Interviewer: Which residue stands out at this site on the bacterial protein MPT70?

Designer: An arginine on one of its strands, which both chains of the starting antibody Fv reach. Every structure and binding effect we discuss comes from computation, with nothing measured.

Interviewer: The target sequence is: MDNTLRGTGPFTLFAPIDKAFERLPQETKDTLWANKSKLKQVLSYHVVKGKLTADDLKDGQQIQTLEGHKFTVRRDGGTIYIDKAVLKVSNIPCSNGELHVLEDVIMPPLAK

The starting design is: VH: EVQLVESGGGLVQPGGSLRLSCAASGFTFSDYRMHWVRQAPGKGLEWVGLIYLKKGTAIYDPKFQDRATISADNSKNTAYLQMNSLRAEDTAVYYCARTSAISLKYWGQGTLVTVSS VL: DIQMTQSPSSLSASVGDRVTITCRASRDISGYLNWYQQKPGKAPKVLIYYADRLQEGVPSRFSGSGSGTDYTLTISSLQPEDFATYYCLQSINNLWTFGQGTKVEIK

The two are predicted to dock like this:
Amino acid sequence: MDNTLRGTGPFTLFAPIDKAFERLPQETKDTLWANKSKLKQVLSYHVVKGKLTADDLKDGQQIQTLEGHKFTVRRDGGTIYIDKAVLKVSNIPCSNGELHVLEDVIMPPLAK
Amino acid sequence: EVQLVESGGGLVQPGGSLRLSCAASGFTFSDYRMHWVRQAPGKGLEWVGLIYLKKGTAIYDPKFQDRATISADNSKNTAYLQMNSLRAEDTAVYYCARTSAISLKYWGQGTLVTVSS
Amino acid sequence: DIQMTQSPSSLSASVGDRVTITCRASRDISGYLNWYQQKPGKAPKVLIYYADRLQEGVPSRFSGSGSGTDYTLTISSLQPEDFATYYCLQSINNLWTFGQGTKVEIK
């Protein structure tokens, strides 16, 4: 993950709060701890190439992640959702892009 | 308080058109999506389409694509459904509904359209 | 286009029964599945969203579960006010689809 973010920027990171990881079902946490490939897949799903501000996140938009699948942006009364997750804090500037804080962990779609 | 009120239903001849209105209040209209859903008497719910109220872009179930138009007038907080070339099977109660997260939480009371031969 | 197959189409049950209704999507909908209750002459009412999240104000006897293509609504102990028609709705993309409905009747 670190090496990917060191590459050509800019990137946008959608970072879950610590409580979001704690709320995952224990079975899910056990699976991620046991499988580095799956953990990398989940982490990559939280990263998008390019700089995206909150205003750039349009209702109904599907955005491709570094994992490969797209997540869906939804706006509901000023609240922005990335898949199921509420975007808690937005537009945190970084030297290599943009940082947003998510209430929940987002999961890539099932392969099958 | 969120309120949605449909109007414009009634009796229509086959081959005719309908234009339904959905008057909205209690929220910032353009911040949401509006959906149209219909239900024939004794039958299930059928999704017709939606409109992104900020952009004015509408999306339809393919079944209605060639004869339905969903639009809005943001200055009037009102969404519209226009349907042409009506048939008996278009007889239904027509609802408008607003999103809450990824679901349809707020619904109007519905307006009945009867297409009689 | 995503098709939703809901089963059963109807069932008869007694007060206190555990009721299970299922929906199957024609492809992975990743938990974007909602459940609605509708009584005659009324607009539908959302019970469950995001597969397993209970809508505020809905009794805890209602629960949702499932992932991928298969989803379930459970009523743990059926009450007299629960006799209604239930619909699932997939909302993963911009083209939404209802299931055909399940009518729950008094035995």

With each chain numbered sequentially, how do they meet?

Designer: That arginine is target R74, contacted by the third CDR loops of VH and VL. VH also covers target D76 and G77, while VL lies against target D83 and K84.

Interviewer: Does S to W at VL position 91 cost us any binding?

Designer: Yes, binding is predicted to fall. VL S91, in CDR-L3, hydrogen bonds to target R74 through its backbone. With tryptophan the Fv has no reliable placement, perhaps because the ring crowds that close approach.

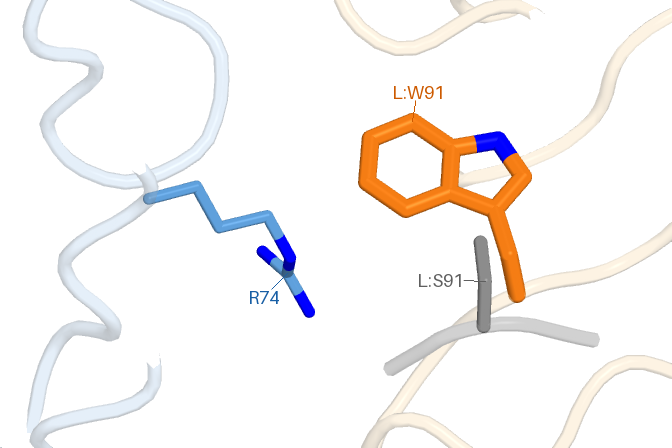
S to W at VL position 91 near target R74, with the old side chain gray, the new one orange and target residues blue. These views use one predicted model apiece and draw its polar contacts as dashes; the description keeps to bonds found in a majority of the models.

Interviewer: Which way does affinity move with Y to N at VH position 32?

Designer: Downward, in the prediction. This CDR-H1 tyrosine rests against target D76 and G77, and the asparagine design finds no convincing fit. A small amide probably cannot replace a broad ring over that loop.

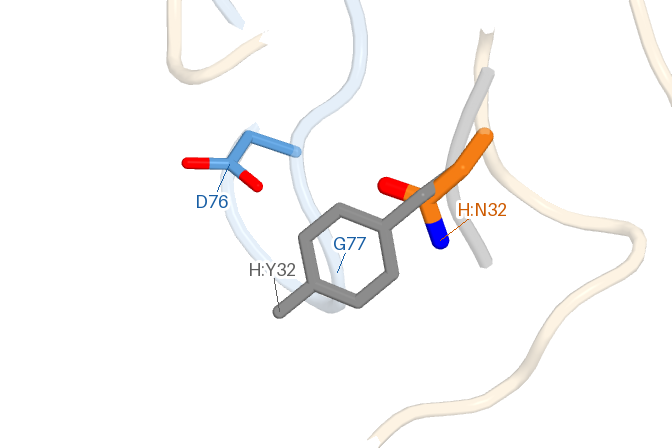
Y to N at VH position 32, with target D76 and G77.

Interviewer: Would S to R at VL position 30 mature affinity?

Designer: Yes, computed affinity rises. The CDR-L1 serine only grazes the target, whereas arginine forms a salt bridge with target D83, hydrogen bonds to Y45 and lies against P109. Its reach and charge seem to outweigh the loss of VH R33's packing on target D59 and VL D28's bond to the target L110 backbone. This becomes the best design so far.

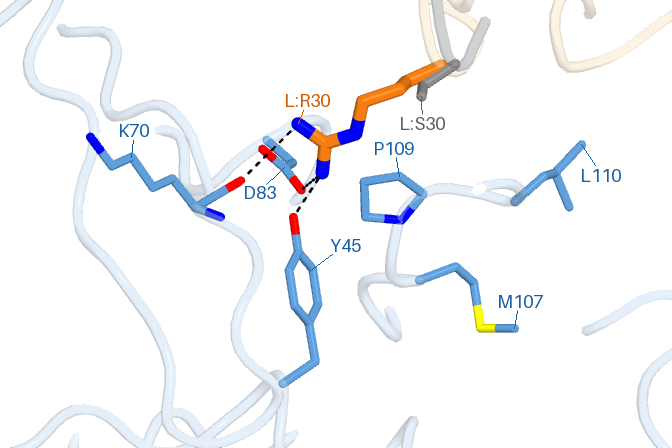
S to R at VL position 30, with target Y45, D83 and P109 among the residues drawn.

Interviewer: Tell me whether A to P at VH position 101 improves affinity.

Designer: No, predicted affinity is steady. This CDR-H3 alanine bonds to target D76 through its backbone and touches Y81. Proline, lacking a backbone NH, loses that bond, and VH T99 loses its own to D76. Proline does pack against both target residues, which may compensate. We keep alanine.

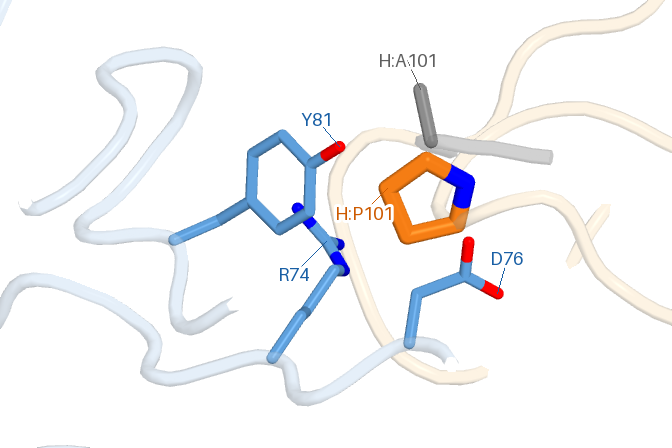
A to P at VH position 101, with target R74, D76 and Y81.

Interviewer: If we change Y to V at VL position 50, do we lose affinity?

Designer: No, the model keeps it about level. Valine in CDR-L2 still leans on target K84 but gives up tyrosine's hydrogen bond to its backbone. Meanwhile VH I102 reaches K84, and VL R30 bonds to the target M107 backbone. With no net gain, tyrosine stays.

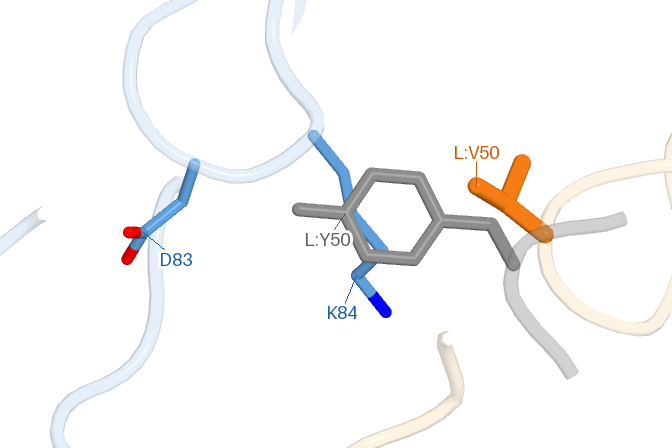
Y to V at VL position 50, with target D83 and K84.

Interviewer: Is there a binding cost to Y to S at VH position 52?

Designer: No, binding is expected to hold. The CDR-H2 tyrosine rests on target D59, while serine makes no lasting contact, so that packing seems to contribute little. The mutation is not kept.

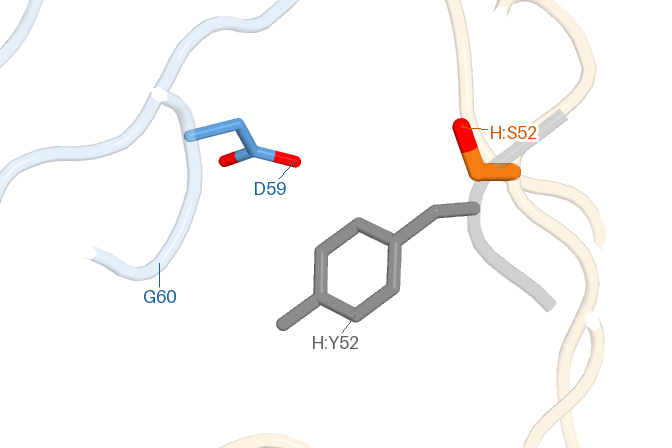
Y to S at VH position 52, with target D59 and G60.

Interviewer: Where does affinity go if we combine Y to V at VH 52, S to A at VH 100, D to G at VL 28 and S to V at VL 91?

Designer: The prediction goes down, and the placement becomes uncertain. VH S100 and VL D28 only brush the target, and VH 52 has tolerated serine. That makes VL 91, beside target R74, a suspect, but this design cannot separate the mutations.

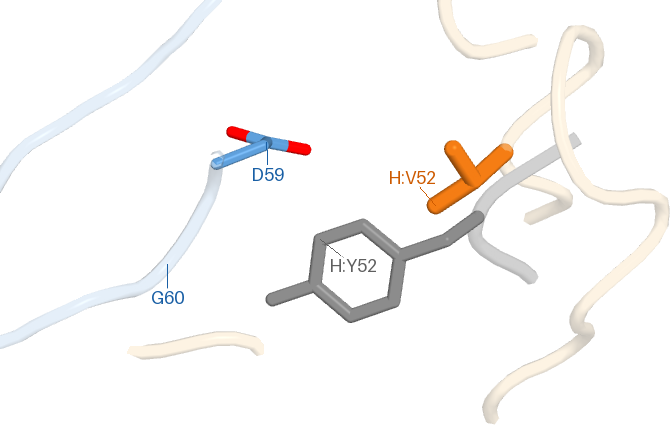
Y to V at VH position 52, with target D59 and G60.

Interviewer: Is R to K at VL position 30 an affinity-maturing change?

Designer: No, it erodes modelled affinity and leaves no dependable pose. Lysine keeps the charge, so charge alone appears insufficient. Arginine's flat, branched tip can probably engage target D83 and Y45 together in a way that a single amine cannot.

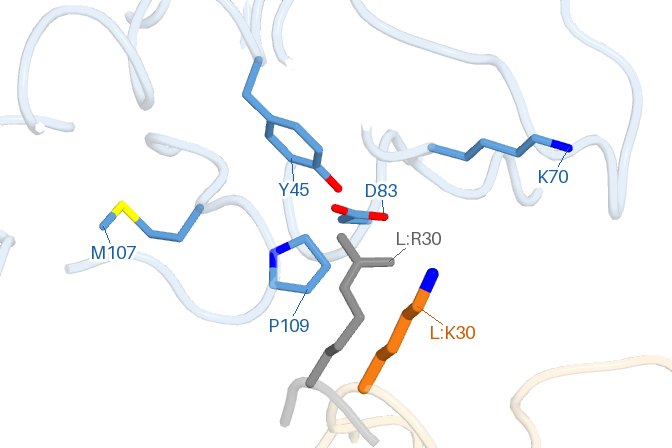
R to K at VL position 30, with target Y45, D83 and P109 among the residues drawn.

Interviewer: Does affinity improve with Y to L at VH 32, S to K at VH 100, I to V at VH 102 and Y to Q at VL 32 together?

Designer: No, predicted affinity drops sharply, with no credible pose. This removes the VH ring over target D76 and G77, and the VL ring that contacts R74 and hydrogen bonds to D83. It also shortens a side chain against R74 and adds positive charge nearby. Any of these could contribute.

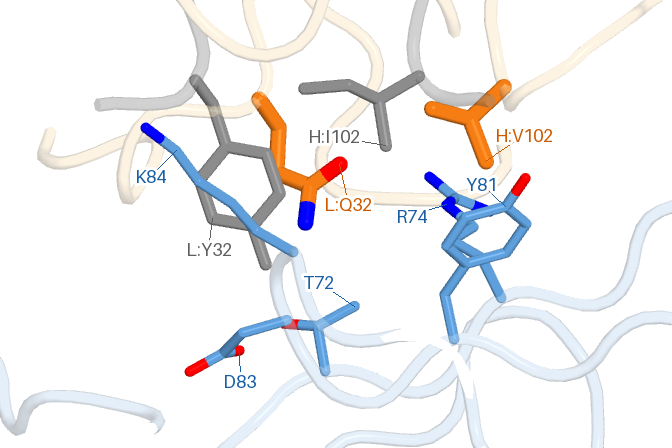
Y to Q at VL position 32 and I to V at VH position 102, with target residues including R74, D83 and K84.

Interviewer: Do we lose affinity with N to S at VL position 93?

Designer: No, computed affinity is kept. Both small polar residues merely skim target R74 from CDR-L3, so little changes. Asparagine remains.

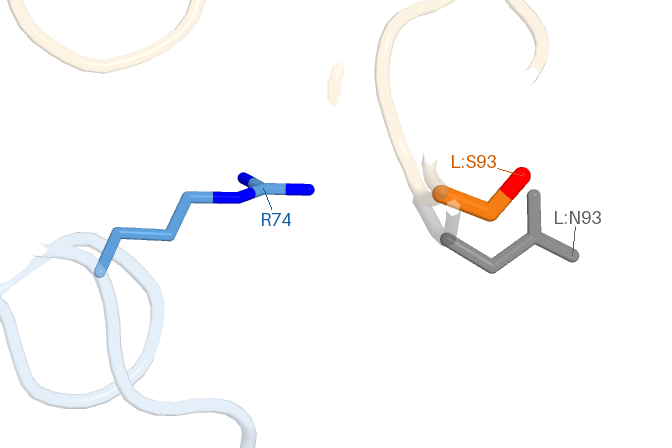
N to S at VL position 93, with target R74.

Interviewer: Does Y to R at VL position 32 cost us anything?

Designer: Yes, the predicted loss is large, and the Fv has no settled position. The CDR-L1 tyrosine lies against target R74 and D83. Arginine might seem suited to D83, but it removes the ring and brings positive charge near target R74 and K84, where repulsion is plausible.

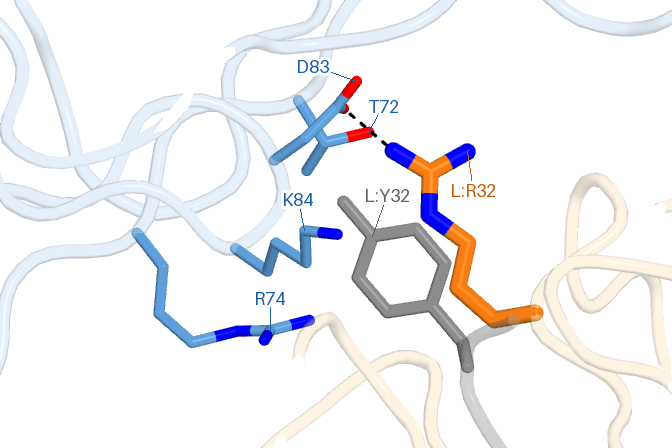
Y to R at VL position 32, with target T72, R74, D83 and K84.

Interviewer: In which direction does I to W at VH position 102 take affinity?

Designer: Upward, by the prediction. Both residues pack against target R74 from CDR-H3, but tryptophan offers a broad aromatic face, which generally suits arginine. VL R30 gains a bond to the target M107 backbone, although VH Y32 loses contact with target D76, and VH A101 with D76 and Y81. This is now the best design so far.

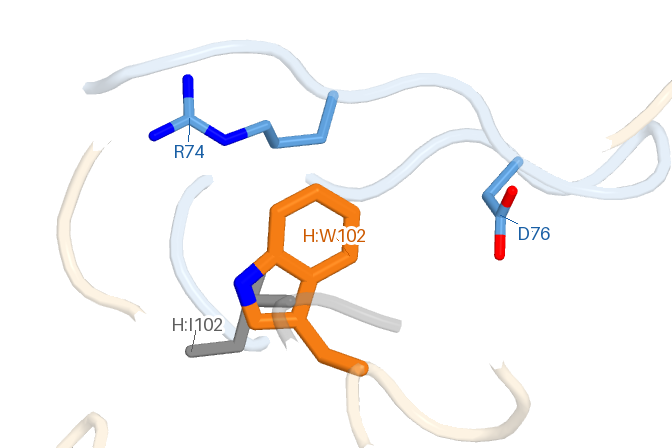
I to W at VH position 102, with target R74 and D76.

Interviewer: Would D to Y at VH 31, R to A at VH 33, Y to F at VL 32 and L to P at VL 95 together mature affinity?

Designer: Yes, modelled affinity improves. VH Y31 keeps the backbone bond to target G77 and extends over G78. VH A33 gives up the salt bridge to target D59 but removes a like charge beside R74. VL F32 loses a bond to the target K84 backbone while packing on D83 and K84, and VL 95 stays off the target. Elsewhere, VH A101 gains a backbone bond to R74 as VL I92 loses one. No single mutation can take the credit, and all are carried forward.

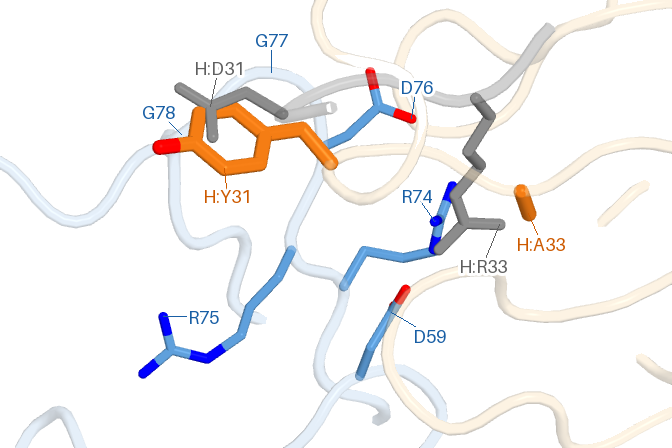
D to Y at VH position 31 and R to A at VH position 33, with target residues including D59, R74, G77 and G78.

Interviewer: Tell me whether T to Y at VH position 99 improves affinity.

Designer: No, expected affinity drops steeply. This CDR-H3 threonine hydrogen bonds to target D76, and the tyrosine design has no trustworthy pose. Tyrosine also carries a hydroxyl, but much farther out, on a ring that probably does not fit.

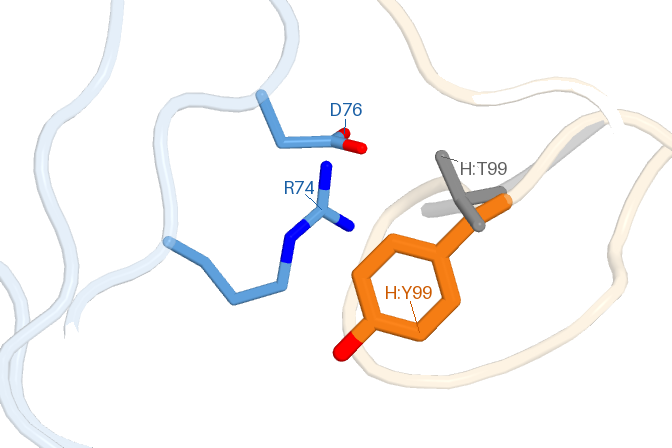
T to Y at VH position 99, laid onto the earlier design's pose, with target R74 and D76.

Interviewer: If we combine Y to K at VH 31, Y to S at VH 32, A to G at VH 101 and Y to F at VL 50, do we lose affinity?

Designer: Yes, predicted affinity falls a long way, and no clear pose emerges. The CDR-H1 rings covering target D76 to G78 are gone, and glycine may loosen the backbone that bonds to R74 and D76. VL 50 has tolerated valine, so the VH mutations look likelier causes, though none is isolated.

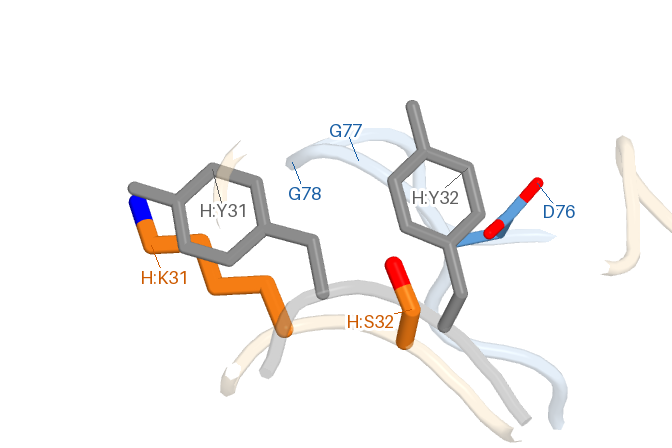
Y to K at VH position 31 and Y to S at VH position 32, with target D76, G77 and G78.

Interviewer: Does K to S at VH position 55 cost us binding?

Designer: No, it gains predicted binding and is kept. Neither residue at this CDR-H2 position holds a contact with the target, so direct contacts do not explain the gain. VH T99 does pick up a hydrogen bond to target R74, possibly an indirect effect.

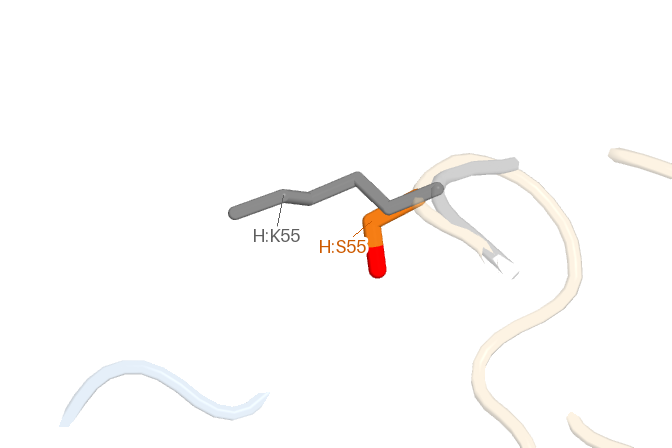
K to S at VH position 55, with no target residue near enough to draw.

Interviewer: Which design is best overall?

Designer: That last one, predicted to bind far better than the start, with a confidently modelled interface. It carries VH Y31, A33, S55 and W102, and VL R30, F32 and P95.

Its sequence is: VH: EVQLVESGGGLVQPGGSLRLSCAASGFTFSYYAMHWVRQAPGKGLEWVGLIYLKSGTAIYDPKFQDRATISADNSKNTAYLQMNSLRAEDTAVYYCARTSAWSLKYWGQGTLVTVSS VL: DIQMTQSPSSLSASVGDRVTITCRASRDIRGFLNWYQQKPGKAPKVLIYYADRLQEGVPSRFSGSGSGTDYTLTISSLQPEDFATYYCLQSINNPWTFGQGTKVEIK

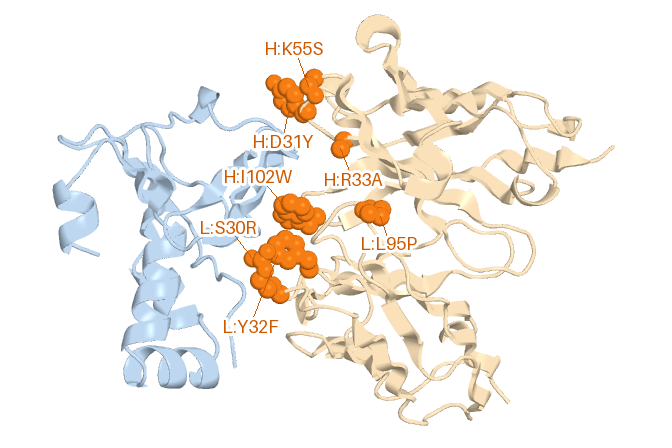
The whole final complex, with the target pale blue, the binder pale orange and side chains that differ from the start as orange spheres.

Interviewer: So what does this target want from a binder?

Designer: The predictions favor tryptophan at VH 102, which in the final design spans target T72, R74, D83 and K84. They favor arginine at VL 30, linking target D83 and Y45, and a small hydrogen-bonding residue like threonine at VH 99, reaching target R74 and D76. Aromatic rings suit VH 32, over target D76 and G77, and VL 32, against D83 and K84. Tyrosine at VH 31 fits too, though it arrives only in a group.

VH 52, VH 101, VL 50 and VL 93 each tolerate a substitution. The predictions argue against bulky rings at VH 99 and VL 91, lysine at VL 30, and trading the ring for asparagine at VH 32 or arginine at VL 32.